Researcher: The target is a HEAT repeat domain-containing protein from Bacillales: MLKETLIDLLDRDEPDYKAAADMGPQIFPYLLDITKNGGERLAPRAVYTASLIQSDKVTDVLNVLKEGASSSIPEVRVATAAAFNNQQHLGDSNSDTLKFLLNDNDMGVRKMALTSISKDEFHANDSVRSEVKKLTTTENNELRIFATEVYNKIKH

The starting nanobody, numbered sequentially along its chain, is: QVQLVESGGGMVQPGGSLRLSCAASYFILQLHEVSWVRRAPGKGPEWVSTIRAILGSTSYADSVKGRFTISRDNAKNTLYLQMNSLKPEDTALYYCARIKWTEKGTYFSHWGQGTQVTVSS

This is the structural model for those sequences.
Amino acid sequence: MLKETLIDLLDRDEPDYKAAADMGPQIFPYLLDITKNGGERLAPRAVYTASLIQSDKVTDVLNVLKEGASSSIPEVRVATAAAFNNQQHLGDSNSDTLKFLLNDNDMGVRKMALTSISKDEFHANDSVRSEVKKLTTTENNELRIFATEVYNKIKH
Amino acid sequence: QVQLVESGGGMVQPGGSLRLSCAASYFILQLHEVSWVRRAPGKGPEWVSTIRAILGSTSYADSVKGRFTISRDNAKNTLYLQMNSLKPEDTALYYCARIKWTEKGTYFSHWGQGTQVTVSS
Repeated sequence: MLKETLIDLLDRDEPDYKAAADMGPQIFPYLLDITKNGGERLAPRAVYTASLIQSDKVTDVLNVLKEGASSSIPEVRVATAAAFNNQQHLGDSNSDTLKFLLNDNDMGVRKMALTSISKDEFHANDSVRSEVKKLTTTENNELRIFATEVYNKIKH
Repeated sequence: QVQLVESGGGMVQPGGSLRLSCAASYFILQLHEVSWVRRAPGKGPEWVSTIRAILGSTSYADSVKGRFTISRDNAKNTLYLQMNSLKPEDTALYYCARIKWTEKGTYFSHWGQGTQVTVSS
């Protein structure tokens, strides 16, 4: 069974993410389910796997990312923020999710969202640029410095 | 649970080289900042090098710049430290450690057991 094979690849001490991603876009419904229900062990791995799969249907990845951004588990939200690094074309298509992650209550999530936005291939829209600009005046010193570096790169 | 396991230490003469490995389990290594930290005999921990999440930019303590190279193999979920031109003062127990950002600052949230490097004639 396709889902059982996927779970076997992910539920290991050393998950085989390449083999899981090579199963192709048909596994997105299973990745979405695992993102919702896989807990601290499997849900982050499902999000990361989704970020490695190229699909003609942008909504496949976007649905996983929207679910991951709503997770109560910080590691799932970190993996969600990082997914934009592997799927740079999604920035315009899912700017609301990215803005949500930029304002997450977990500092690791916010830093990862900034990291993904900082990548050269990332194309920030006006909404994302404005949100990063707000972070350049935040009181947390380390976040402010990093947000300023990112904003200077993307403000054009 | 998060686990880090170092290996590759040993004895080497001054000027020699070693490559340390750190195998990460139960987390996706490239999604986190990870450092090498060393503890020389009778001394506290000393930061050596950090690799940043995702983009993999690196930083080094002045005492090791140009001699040590941190790297990461994402497929193997493994961190490396290539140590060249080793000196007696590099003798230490070497740890890999995962960094966590909090509102109050950053700290090392998880550590390995360490691998011993000894540089002597």

Modeller: All structures and changes in binding here are predictions, not measurements.

Researcher: Does the E33->D variant, altered in CDR1, gain or lose affinity compared with the start?

Modeller: It gains a great deal of predicted affinity and becomes the baseline. Both acids form a salt bridge with target K111. The shorter aspartate may seat the binder closer, since binder L55 now meets target T115 and binder W101 reaches target L143.

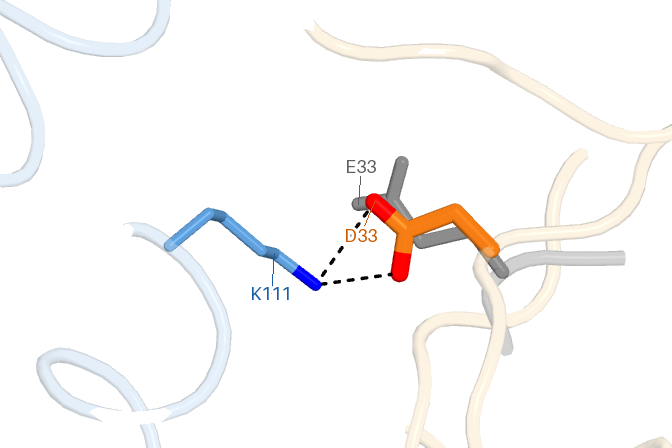
E33->D beside target K111, with the old side chain gray, the new one orange and target residues blue. Each close-up shows one of several predicted models, with close polar atoms joined by dashes; the text goes by what most predictions agree on, which may be fewer bonds.

Researcher: Would F27->H, also in CDR1, give a stronger or weaker binder?

Modeller: Weaker, by prediction. Phenylalanine only grazes target E75, whereas histidine hydrogen-bonds to it. Binder H32 stops packing against E75, though that exchange does not clearly explain the decline.

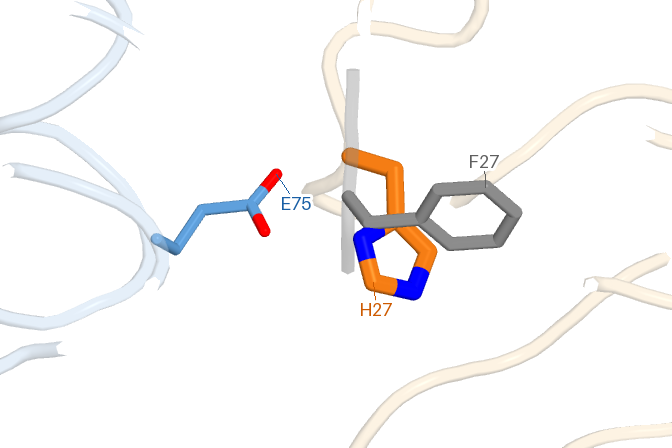
F27->H beside target E75.

Researcher: Is complex formation favoured or disfavoured by Y26->G + L29->F + L55->D?

Modeller: Favoured in the model, so all three enter the baseline. In CDR1, G26 brushes target D13, and position 29 has no steady contact before or after. In CDR2, D55 only skims target T115, where leucine packed. Binder Q30 trades its hydrogen bond to target Y48 for packing, binder L31 joins it there, and binder R52 meets target F146. Binder H32 and I54 leave target E75 and A82, respectively. No single replacement can take the credit.

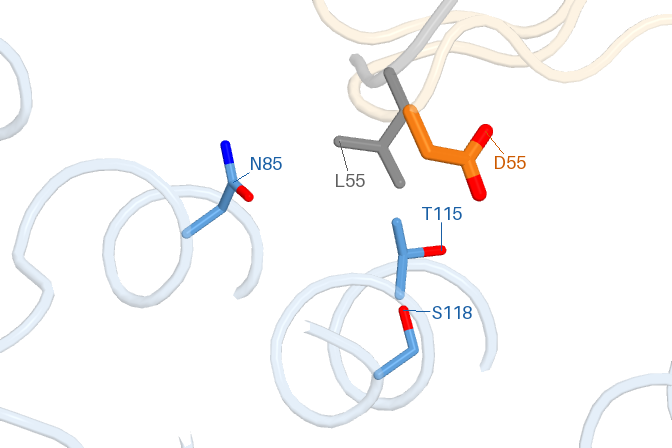
L55->D with target N85, T115 and S118.

Researcher: Is L31->Y + T102->Y tolerated without loss of affinity?

Modeller: No, predicted affinity falls sharply. In the baseline, L31 rests against target Y48 and A79, and T102 in CDR3 makes a backbone hydrogen bond with target N140. The variant cannot be placed reliably, so crowding by the tyrosines is only a guess.

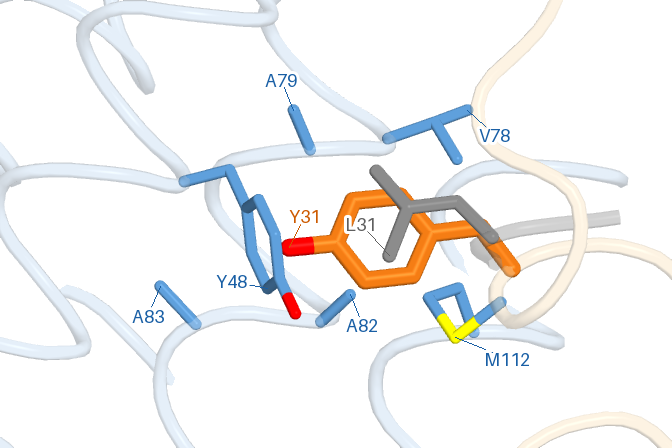
L31->Y with target Y48, V78, A79, A82, A83 and M112.

Researcher: Is the R52->F + W101->V + E103->P variant a stronger binder than the baseline?

Modeller: No, it is predicted to be weaker. W101 in CDR3 spans target M107, K111, E142 and L143, while valine reaches only M107. In CDR2, F52 loses the arginine's packing against target F146. P103 preserves both the M107 contact and the backbone bond to target N140. Lost packing at binder 101 or 52 is therefore the likelier cause.

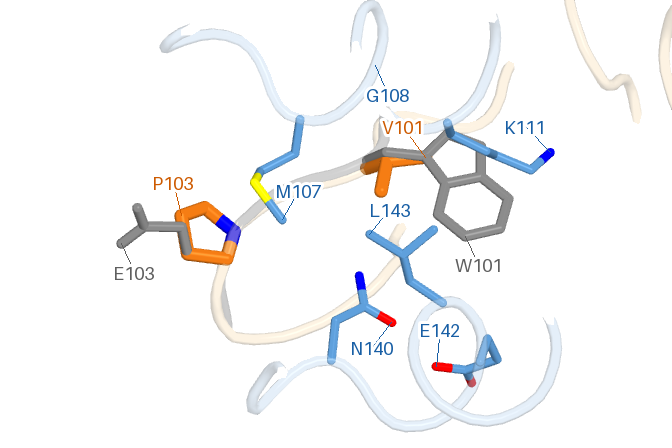
W101->V + E103->P with target M107, G108, K111, N140, E142 and L143.

Researcher: Does the I28->P + R52->P variant gain or lose affinity?

Modeller: It loses heavily in the prediction. I28 in CDR1 lies against target helix residues P44, R45 and Y48, which proline abandons for target E75. P52 gives up target F146, and binder L31 comes off Y48. Either proline could be distorting its loop.

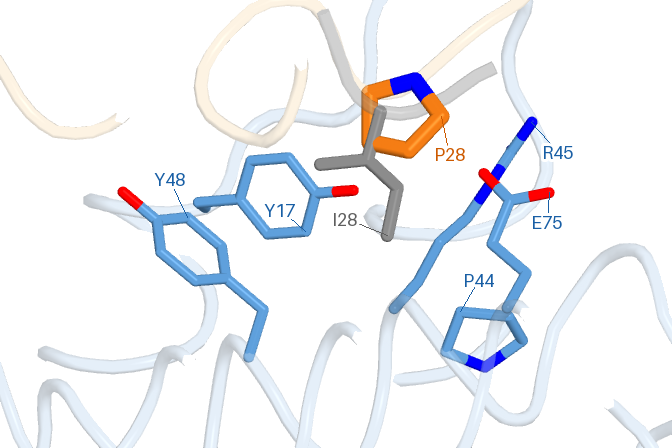
I28->P with target Y17, P44, R45, Y48 and E75.

Researcher: With I28->F alone, would you call the binder stronger or weaker?

Modeller: Much weaker, as modelled. The ring keeps the isoleucine's partners and adds target Y17. Other contacts appear too, including a hydrogen bond from binder framework residue N77 to the backbone of target D13. Yet binder L31 loses target Y48, suggesting that the extra bulk disturbs a close fit.

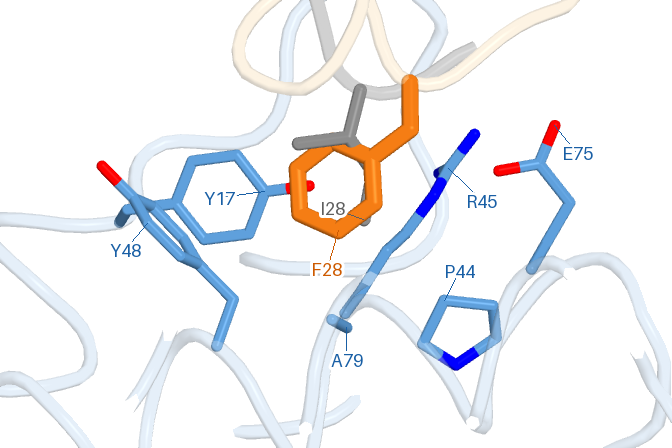
I28->F with target Y17, P44, R45, Y48, E75 and A79.

Researcher: Does Q30->I + D33->N favour or disfavour the complex?

Modeller: It strongly disfavours it in the prediction, and no dependable bound arrangement emerges. The baseline has Q30 against target Y48 and D33 paired with target K111. Asparagine is about the size of aspartate but neutral, so losing the salt bridge is a plausible cause, although isoleucine may contribute.

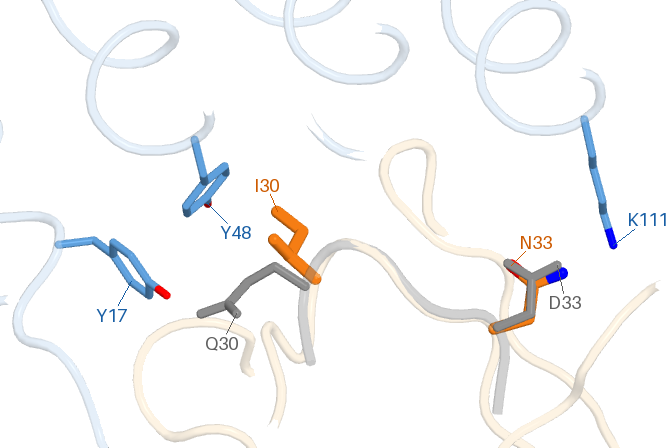
Q30->I + D33->N with target Y17, Y48 and K111.

Researcher: Can the binder tolerate L31->M + I54->N without losing affinity?

Modeller: No, the computed loss is large, and the binder shifts position. Residue 31 moves from target Y48 and A79 to A82. Residue 54, in CDR2, leaves target N85, M112 and T115 for F146. New salt bridges join binder R52 to target E149 and binder E103 to target R110, but binder D55 ends up near the similarly charged E149. The bridges apparently cannot replace the original packing.

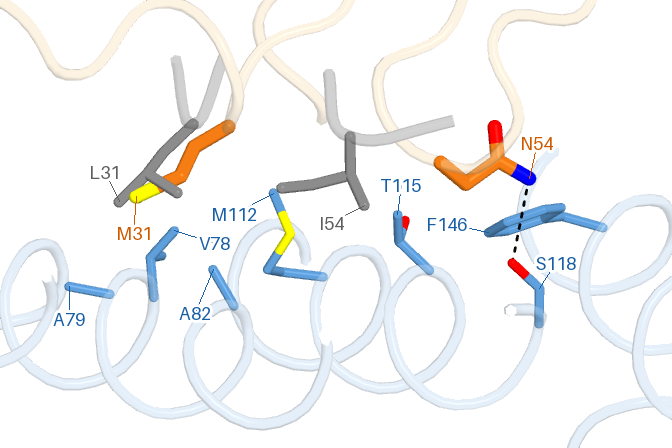
L31->M + I54->N with target V78, A79, A82, M112, T115, S118 and F146.

Researcher: Does L31->M + D33->T + T102->I bind more strongly than the baseline?

Modeller: No, it is expected to bind far more weakly, and its placement is too uncertain to assign contacts. Threonine cannot form the salt bridge to target K111, and flexible methionine may fit target Y48 and A79 less well. Whether the backbone bond from binder 102 to target N140 survives is unknown.

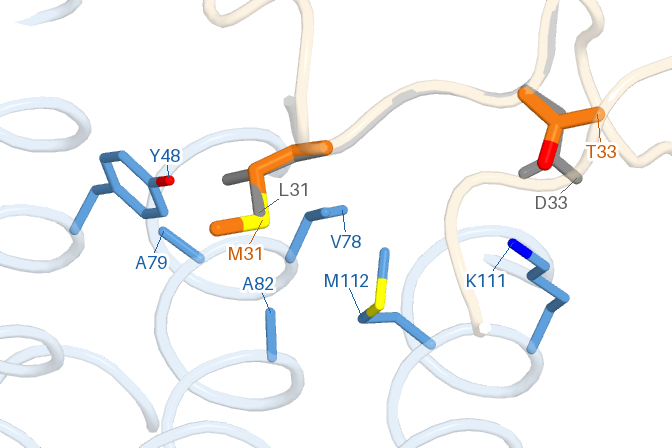
L31->M + D33->T, laid onto the baseline's pose, with target Y48, V78, A79, A82, K111 and M112.

Researcher: Does L31->F on its own gain or lose affinity?

Modeller: It loses a great deal of predicted affinity. Phenylalanine keeps target Y48 and A79 and extends to V78 and A82, but binder I28 comes off Y48. This mirrors I28->F: a ring at either position seems to push the other residue off their shared tyrosine.

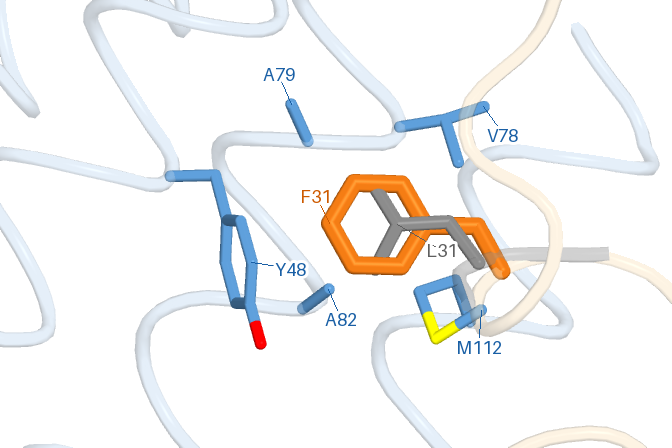
L31->F with target Y48, V78, A79, A82 and M112.

Researcher: Would A53->K in CDR2 make the binder stronger or weaker?

Modeller: Far weaker, by prediction. Alanine sits just within reach of target K111, M112 and T115. Lysine presses against M112, while binder R52 loses target F146. A long, positive side chain probably suits neither the limited space nor the nearby charge of K111.

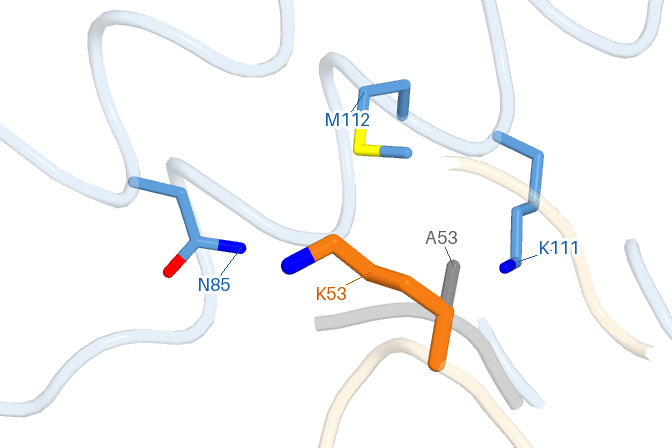
A53->K with target N85, K111 and M112.

Researcher: Is complex formation favoured or disfavoured by Q30->M + I54->N?

Modeller: Strongly disfavoured in the model. M30 still touches target Y48, but binder I28 and L31 both lose it. N54 retains target N85, M112 and T115 and adds a hydrogen bond to N85. Burying an amide beside M112 may cost more than that bond returns, though this trial cannot separate the replacements.

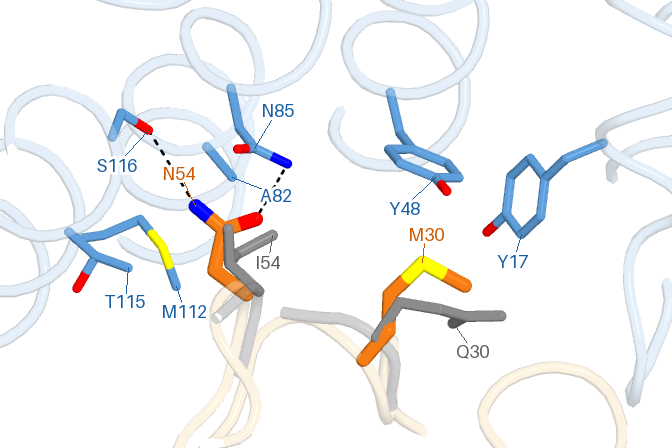
Q30->M + I54->N with target Y17, Y48, A82, N85, M112, T115 and S116.

Researcher: Is Q30->P + T106->N tolerated without loss of affinity?

Modeller: Yes, and predicted affinity even improves, so both join the baseline. Proline keeps the packing against target Y48 and may stiffen CDR1. In CDR3, threonine hydrogen-bonds to target E142, while asparagine bonds to both E142 and the target loop residue N140. Binder I54 also regains target A82. Either replacement, or both, could be responsible.

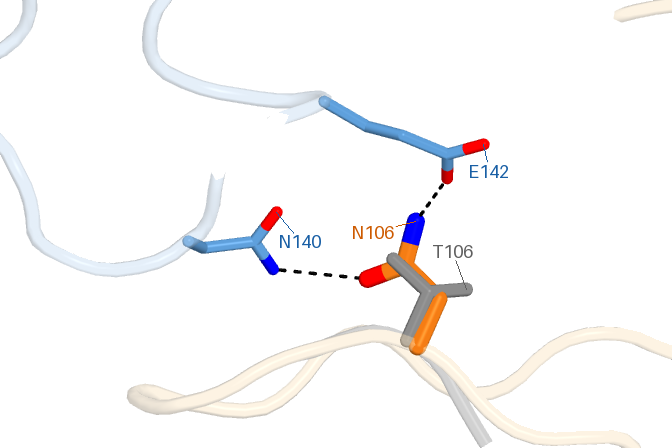
T106->N with target N140 and E142.

Researcher: Is the P30->H + G105->Y variant a stronger binder than this baseline?

Modeller: No, it is predicted to be weaker. Histidine keeps contact with target Y48 and adds a hydrogen bond, while position 105 in CDR3 only brushes target N140 either way. Binder H32 gains a hydrogen bond to target E75, and binder K100 a salt bridge to target D106. However, binder L31, I54 and D55 lose packing against target Y48, A82 and T115, respectively, which may outweigh those polar gains.

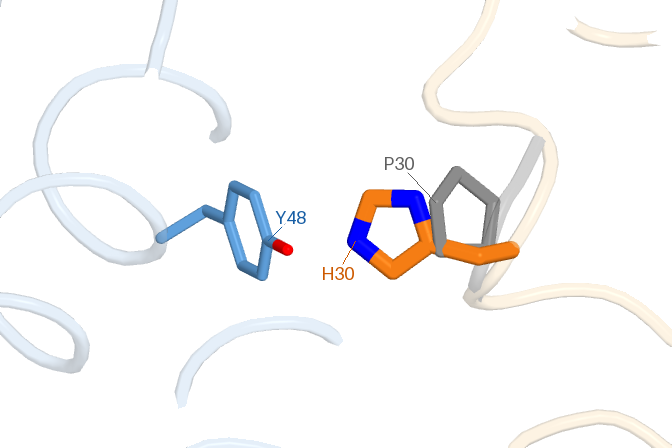
P30->H beside target Y48.

Researcher: Which design comes out best overall?

Modeller: The one carrying Y26->G + L29->F + Q30->P + E33->D + L55->D + T106->N. It has a confidently modelled interface and is predicted to bind far better than the start. Its sequence is: QVQLVESGGGMVQPGGSLRLSCAASGFIFPLHDVSWVRRAPGKGPEWVSTIRAIDGSTSYADSVKGRFTISRDNAKNTLYLQMNSLKPEDTALYYCARIKWTEKGNYFSHWGQGTQVTVSS

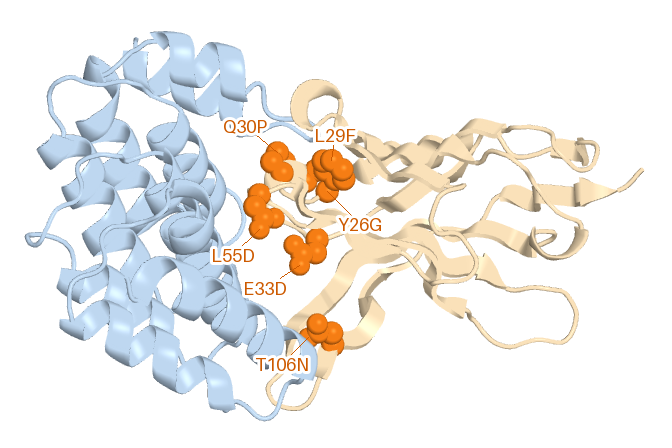
The whole final complex, with the target pale blue, the binder pale orange and side chains that differ from the start as orange spheres.

Researcher: What does this target want from a binder?

Modeller: The predictions favour compact, nonpolar side chains around target Y48: binder I28, P30 and L31. They favour a short acid at binder 33 to pair with target K111, a small residue at 53, and probably a hydrophobic one at 54 against target A82, N85, M112 and T115. In CDR3, they favour the broad W101 ring across target M107, K111, E142 and L143, backbone bonds from binder 102 and 103 to target N140, and an amide at 106 reaching N140 and E142. Support for binder positions 30, 54 and those in CDR3 comes only from combined replacements.

They argue against aromatic rings at binder 28 or 31, lysine at 53 and, less directly, a neutral residue at 33. Added contacts repeatedly fail to improve predicted binding when I28 or L31 comes away from target Y48, so that shared packing appears worth preserving.